Client: Here is my target, a thioredoxin-like fold domain-containing protein from Methanomicrobiales: MTASATLEIVGYSDSECSPFPCDENRTCGLSSCAPSGSLVKAFEALKSRVLKEFGECVTLKLTLLDDGAPDYIREIYERDHPAIPMILIEGKVIPVGRISWEPIRDAIASELQA

And here is the starting minibinder: DPFEEVEREMRRFVRRRARRYRSPYLFLLEFHTAFVRAFRRLKRRLGGVDARFRRRFRRIYRRLEALARRRQQ

A model of the two together, with the target as the first chain:
Amino acid sequence: MTASATLEIVGYSDSECSPFPCDENRTCGLSSCAPSGSLVKAFEALKSRVLKEFGECVTLKLTLLDDGAPDYIREIYERDHPAIPMILIEGKVIPVGRISWEPIRDAIASELQA
Amino acid sequence: DPFEEVEREMRRFVRRRARRYRSPYLFLLEFHTAFVRAFRRLKRRLGGVDARFRRRFRRIYRRLEALARRRQQ
């Protein structure tokens, strides 16, 4: 009865932003960015914010590519060519390009209301 | 030069694997993973990352990505 969603973050453990290395086609819009922080730490910070606002309505998953991509991730990459880290809500790519609270919050809220 | 060693390693990866995947996107995903592993080893060997590291890293990545895309044509 209660709406729910799975938020999945897919990337390399030591790269929290757009494809490592960062390039001119950054999707995040930042004018000054120093990527290379820990994806794991960024995920934990995101998780804390998501649980505070959405509680049990959202399940969070982190998938690391460090040792290769699972088949379902390979299929998504072939289909959508997303930036890495990938941000998935219910298996759909959210075109954000980095771990950013406001766009992700808005995408979660939209999914829960659908 | 440890950066040149990484570049040579990755050139071999491209030469050996560029046509082994059912799509160029899968090859690029595997290339990205191999590249990250090589540069993680380099980062540990050098004790960190600074601006010079980032500039050389970015330059090497762009050259190798261009090579990888050419080998897919």
């Amino acid at each position: 009865m209660t709406a729910s969603a799975t938020l999945e973050i897919v990337g390399y453990s030591d790269s929290e932003c757009s494809p490592f290395p960062c390039d001119e086609n950054r999707t995040c819009g930042l004018s000054s960015c120093a990527p290379s922080g820990s994806l794991v730490k960024a995920f934990e910070a995101l998780k804390s914010r998501v649980l505070k606002e959405f509680g049990e309505c959202v399940t969070l998953k982190l998938t690391l590519l460090d040792d290769g991509a699972p088949d379902y991730i390979r299929e998504i990459y072939e289909r959508d060519h997303p930036a890495i880290p990938m941000i998935l809500i219910e298996g759909k790519v959210i075109p954000v390009g980095r771990i950013s609270w406001e766009p992700i919050r808005d995408a979660i809220a939209s999914e829960l209301q659908a | 030069d440890p950066f040149e060693e990484v570049e040579r390693e990755m050139r071999r990866f491209v030469r050996r694997r560029a046509r082994r995947y059912r799509s160029p996107y899968l090859f690029l995903l595997e290339f990205h993973t191999a590249f990250v592993r090589a540069f993680r080893r380099l980062k540990r060997r050098l004790g960190g990352v600074d601006a010079r590291f980032r500039r050389r890293f970015r330059r090497i990545y762009r050259r190798l990505e261009a090579l990888a895309r050419r080998r897919q044509q």

Where do they meet?

Consultant: Mostly along the binder's second helix. It lies against target loops bearing Tyr12, Phe20, Pro21 and the acidic Asp14, Asp66 and Asp67, and against a target helix bearing Arg74, Tyr77 and Glu78. Nothing here is measured; structures and outcomes alike are computed predictions. Each variant is compared with the template, meaning the best design so far.

Client: Which way does K43R move binding, if at all?

Consultant: No change is predicted. Binder Lys43 only grazes target Asp14, whereas arginine forms a salt bridge with it. Binder Ser23 loses its hydrogen bond to target Glu78, which may offset that. Lys43 stays.

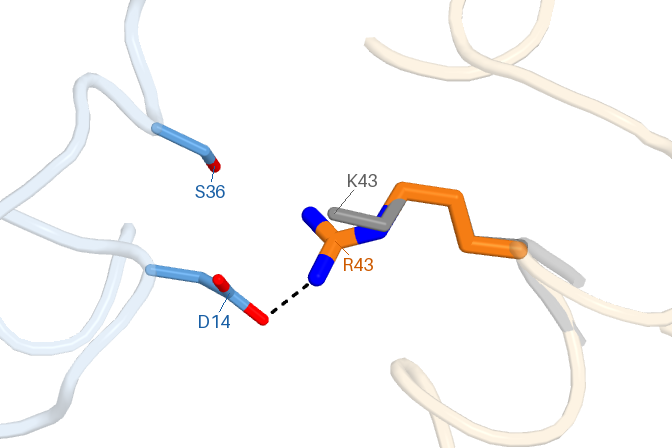
K43R beside target Asp14 and Ser36, with the old side chain gray, the new one orange and target residues blue. In every panel, a dashed line is a polar contact in that particular model; the description keeps to bonds found in a majority of the models.

Client: Would you keep T33I or drop it?

Consultant: Either way, predicted binding doesn't shift, so the template stands. Isoleucine gives up threonine's hydrogen bonds to target Tyr12 but still rests against that ring and reaches target Gly68. Those bonds seem dispensable.

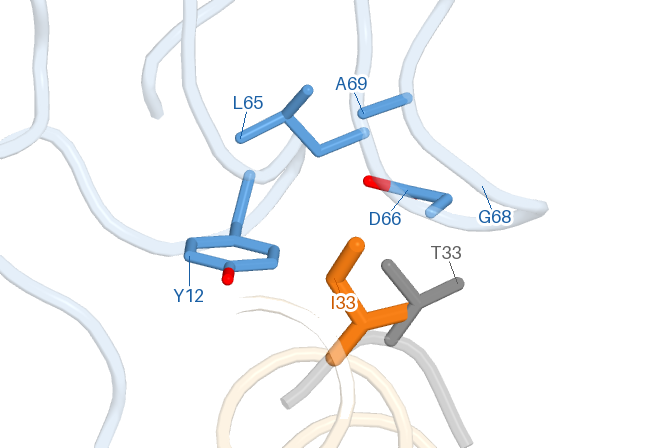
T33I near target Tyr12 and Gly68.

Client: Does H32W+R40K do anything to binding?

Consultant: Yes, it is predicted to strengthen it, and both swaps enter the template. Binder His32 only brushes target Tyr12, Tyr77 and Ile84; the larger tryptophan settles against all three and Pro19, plausibly filling a hydrophobic hollow. Binder Lys40 keeps arginine's salt bridge to target Asp66 and trades the one to Asp14 for a hydrogen bond to Ser13. This variant cannot divide the credit.

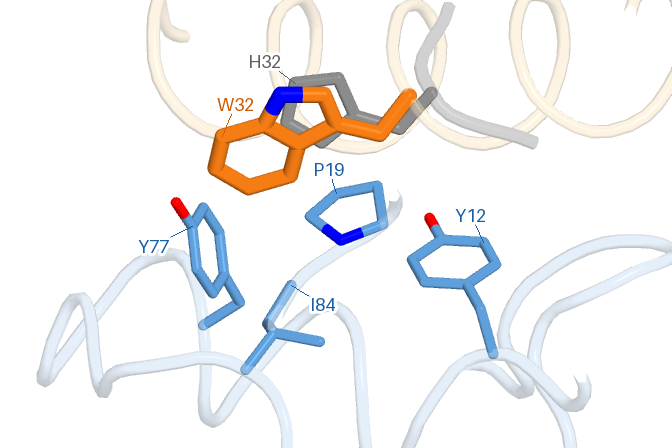
H32W among target Tyr12, Pro19, Tyr77 and Ile84.

Client: How does L26H rank against the template?

Consultant: Below it in predicted binding. Histidine touches target Arg74 and Glu78 as leucine does, but binder Arg22 and Ser23 lose their polar links to Glu78, and binder Glu30 loses its bridge to Arg74. Leucine may hold that patch in register.

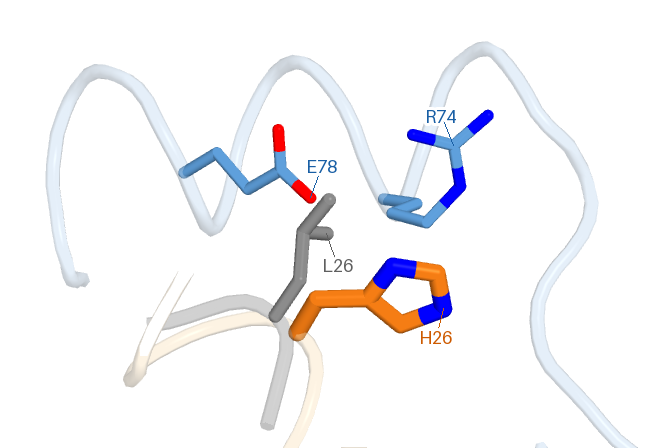
L26H beside target Arg74 and Glu78.

Client: True or false: R22L+F39P changes how well it binds.

Consultant: True, it is expected to bind far less well. Binder Arg22 bridges to target Glu78 and binder Phe39 leans on target Pro21, but the variant cannot be placed reliably. Leucine removes a charge and proline probably disrupts the second helix; either could be responsible.

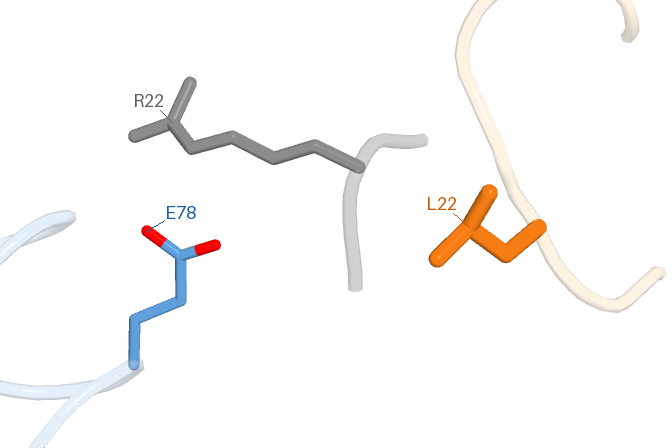
R22L near target Glu78, with the variant laid onto the template's pose.

Client: Would L29V be a gain or a loss?

Consultant: A predicted loss. Valine keeps the backbone hydrogen bond to target Tyr12 and the contact with Tyr77, but appears too short to reach target Arg74 as leucine does.

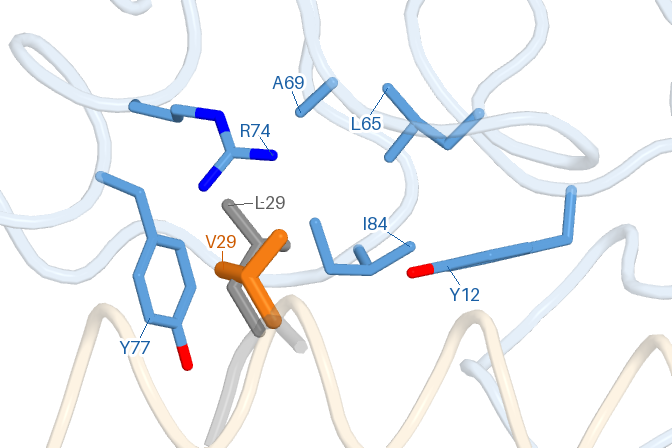
L29V among target Tyr12, Arg74 and Tyr77.

Client: In which direction does E30D+V36A take binding?

Consultant: Upward, by prediction, and both swaps carry forward. Binder Asp30 retains the salt bridge to target Arg74, and binder Ala36 still touches target Tyr12. Binder Phe35 now meets target Phe20, while binder Phe39 and Lys40 meet target Asp14. Shorter side chains may let the helix sit closer, though neither swap is isolated.

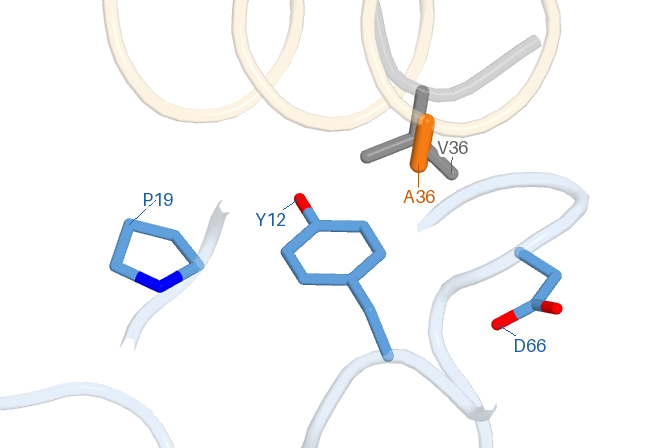
V36A near target Tyr12, Pro19 and Asp66.

Client: Keep T33S or drop it?

Consultant: Keep it; modelled binding improves. Threonine's contacts with target Tyr12 give way to a hydrogen bond from serine to the backbone of target Leu65, and binder Ala36 reaches target Asp66. Without the branching of threonine or isoleucine, serine may fit this loop more easily.

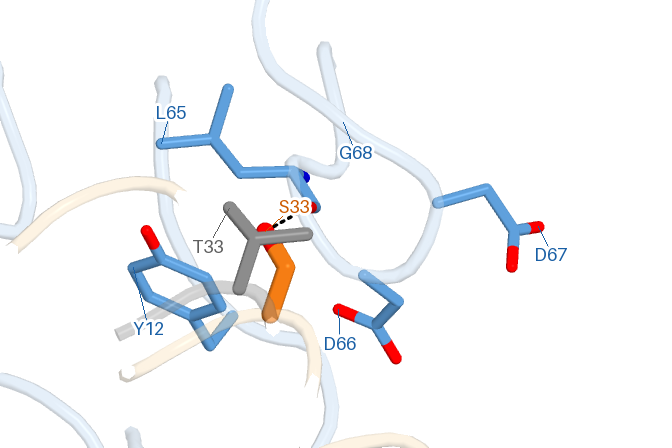
T33S beside target Tyr12, Leu65 and Asp66.

Client: Does W32Q have any effect?

Consultant: Yes, it weakens predicted binding. Glutamine holds on to target Tyr12 and Pro19 but loses Phe20, Tyr77 and Ile84. A slim, polar side chain seems a poor substitute for a broad ring among these hydrophobic groups.

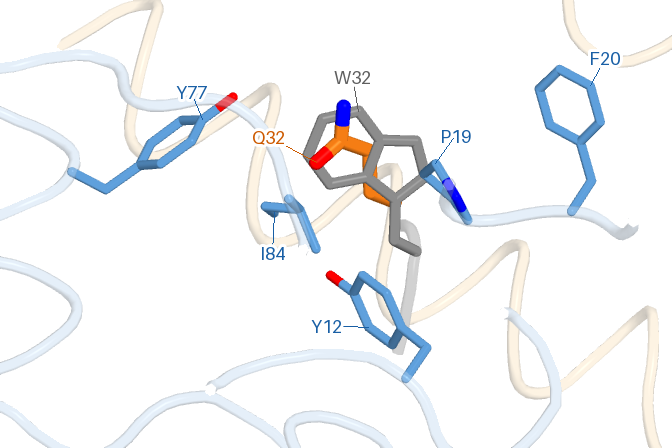
W32Q among target Tyr12, Pro19, Phe20, Tyr77 and Ile84.

Client: Where does V14I+W32Q rank?

Consultant: Below the template, as computed. Binder position 14, in the first helix, makes no lasting target contact with either side chain. Binder Gln32 touches target Tyr12 and Phe20 and again misses Tyr77 and Ile84. Given its effect alone, it is the likely cause.

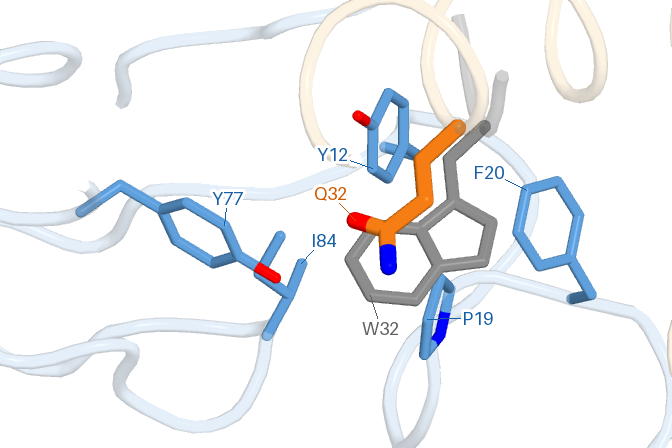
W32Q, from V14I+W32Q, near target Tyr12, Phe20 and Tyr77.

Client: True or false: L29F binds differently from the template.

Consultant: True, predicted binding is far weaker. Phenylalanine keeps leucine's contacts and adds target Leu65, Ala69, Ile73 and Ile84, so the contacts alone don't explain the drop. Since valine also falls short, I infer a space that suits leucine's size and shape.

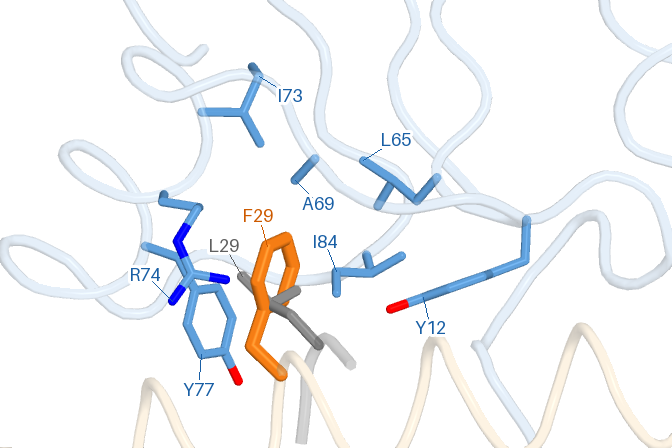
L29F among target Leu65, Ile73, Arg74, Tyr77 and Ile84.

Client: Is W32F a gain or a loss?

Consultant: A loss, by prediction. Phenylalanine stays against target Tyr12 and Pro19 but lets go of Phe20, Tyr77 and Ile84. Being aromatic is apparently not enough without tryptophan's reach.

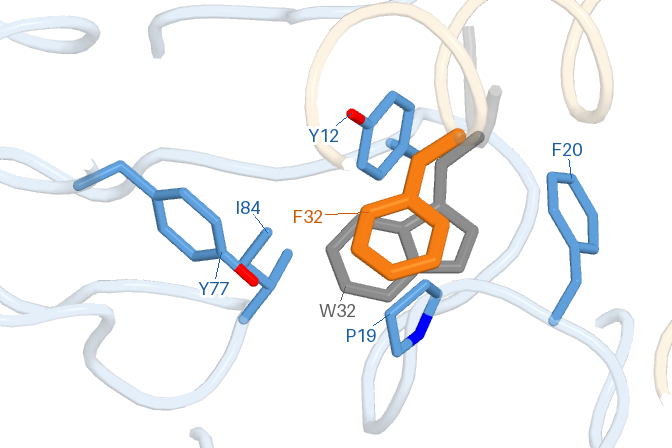
W32F among target Tyr12, Pro19, Tyr77 and Ile84.

Client: Which way does binding go with E65L?

Consultant: It is predicted to improve, and the swap joins the template. Binder Glu65, in the third helix, has no stable target contact, and leucine merely skims target Glu24. The contacts explain little, though removing a negative charge near that acid may ease repulsion.

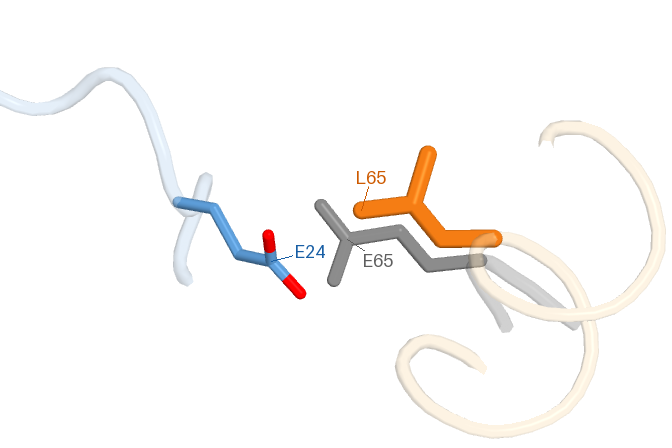
E65L near target Glu24.

Client: Would you keep or drop W32Y?

Consultant: Drop it; expected binding suffers. Tyrosine preserves the contacts with target Tyr12, Pro19 and Ile84, but not Tyr77. Histidine, glutamine and phenylalanine also lack firm contact with Tyr77, which suggests that spanning the whole hollow matters.

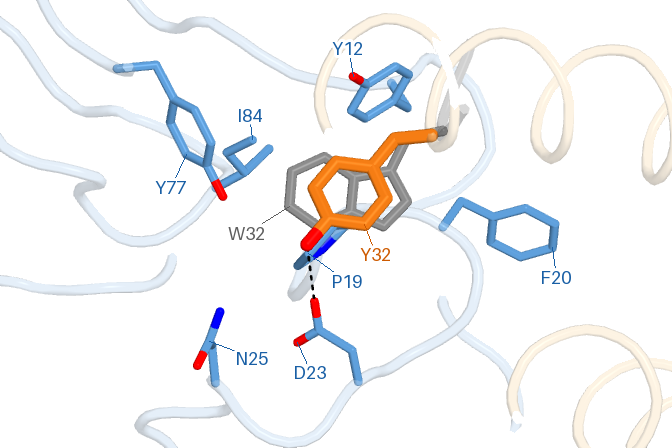
W32Y among target Tyr12, Pro19, Tyr77 and Ile84.

Client: Does D30Q+Y61W affect binding at all?

Consultant: Yes, it is predicted to weaken it greatly. In the template, binder Asp30 pairs with target Arg74 and binder Tyr61 rests on target Pro21. The variant has no trustworthy placement, so it cannot tell us whether lost charge or added bulk is to blame.

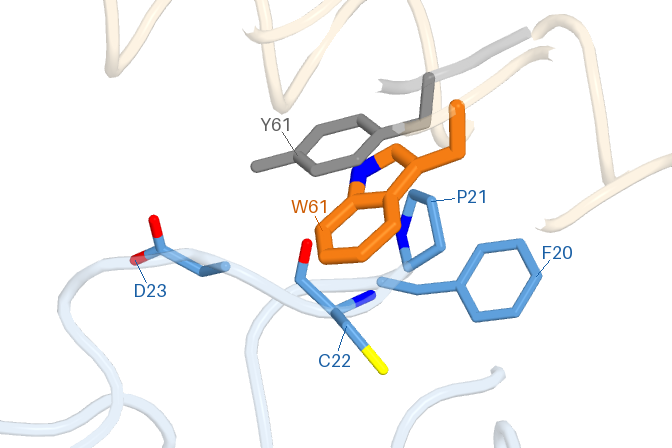
Y61W near target Phe20 and Pro21, with the variant laid onto the template's pose.

Client: How should F35V be ranked?

Consultant: Level with the template in predicted binding. Phenylalanine contacts target Pro21, and valine contacts neighbouring Phe20 instead. This spot seems to tolerate a smaller hydrophobic group, but binder Phe35 stays.

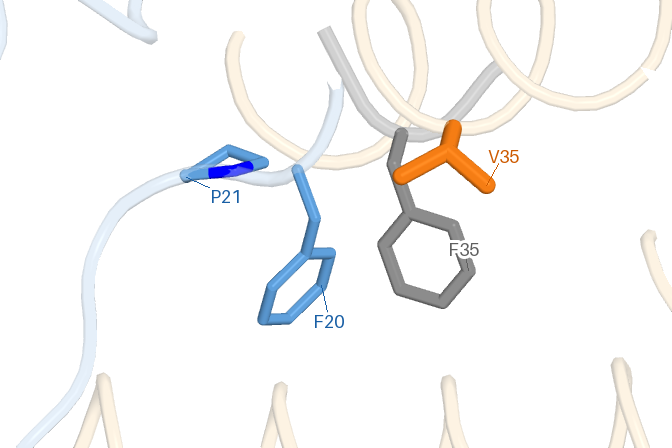
F35V beside target Phe20 and Pro21.

Client: True or false: Y25I+R37K shifts binding.

Consultant: True, it is modelled to bind less well. Binder Ile25 keeps tyrosine's partners, target Tyr77 and His81, and adds Glu78. Binder Lys37 loses arginine's hydrogen bond to the backbone of target Asp66 and hardly reaches that loop. Either the missing ring or the missing bond could matter.

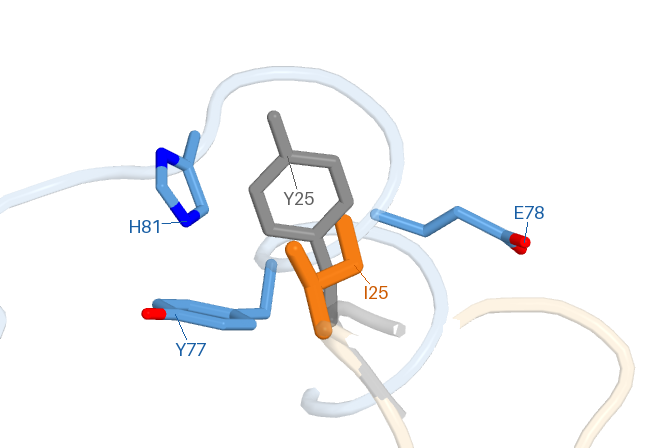
Y25I beside target Tyr77, Glu78 and His81.

Client: Would D30Q alone be a gain or a loss?

Consultant: A large predicted loss. The salt bridge to target Arg74 disappears, and the binder sits differently, with Gln30 hydrogen-bonded to the backbone of target Asp80. Both glutamate and aspartate make that bridge, so the charge probably anchors the binder. This swap could account for the D30Q+Y61W result by itself.

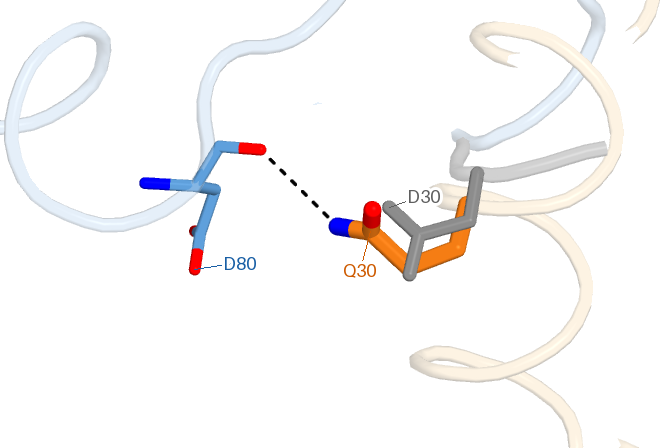
D30Q near target Asp80, with the old binder laid onto the new pose.

Client: What change, if any, comes with R54W?

Consultant: None is predicted. Binder Arg54 lightly touches target Ala34, Pro35 and Ser36, while tryptophan lies against target Pro21 and Pro35. The added packing brings no evident benefit, so Arg54 stays.

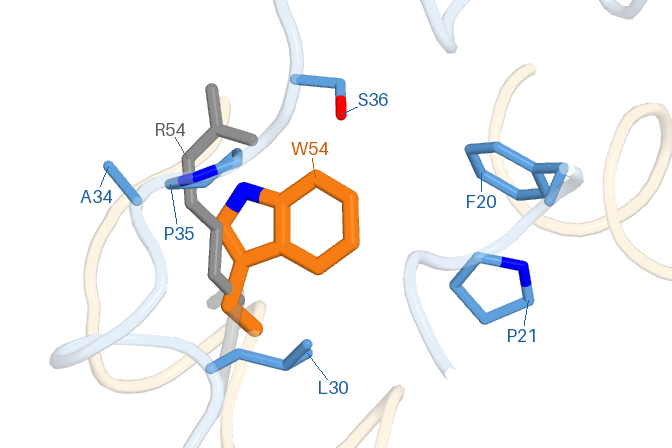
R54W near target Pro21, Ala34, Pro35 and Ser36.

Client: Which design is best overall?

Consultant: The one carrying E30D+H32W+T33S+V36A+R40K+E65L. Its predicted binding is far better than the start's, and its interface is modelled with confidence. Its sequence is: DPFEEVEREMRRFVRRRARRYRSPYLFLLDFWSAFARAFKRLKRRLGGVDARFRRRFRRIYRRLLALARRRQQ

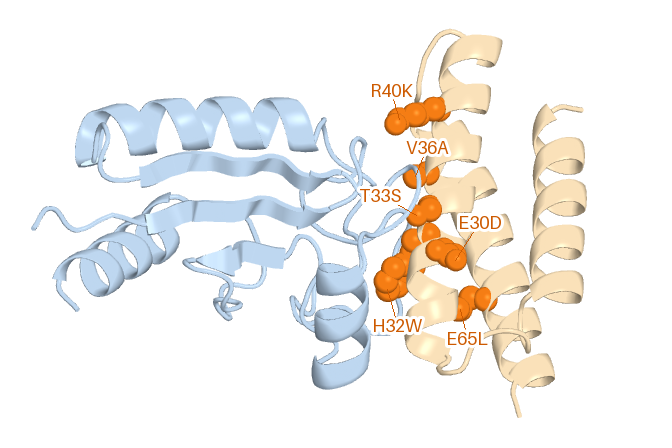
The final complex, with the target pale blue, the binder pale orange and side chains that differ from the start as orange spheres.

Client: So what does this target want from a binder?

Consultant: The predictions favor a second helix with tryptophan at 32 spanning target Tyr12, Pro19, Tyr77 and Ile84, leucines at 26 and 29 against the target helix, and an acid at 30 facing target Arg74. They favor serine at 33 beside the backbone of target Leu65, and leucine over glutamate at binder position 65.

Binder Ala36 and Lys40 sit well by target Asp66, and binder Arg22, Tyr25, Arg37 and Phe39 look worth retaining, although all that evidence comes from paired swaps. Binder positions 35, 43 and 54 each tolerate the alternative tried.

The predictions argue against a smaller side chain at 32, valine or phenylalanine at 29, histidine at 26, losing the charge at 30 and, probably, proline within the binding helix. Fit and charge appear to count for more than simply adding contacts.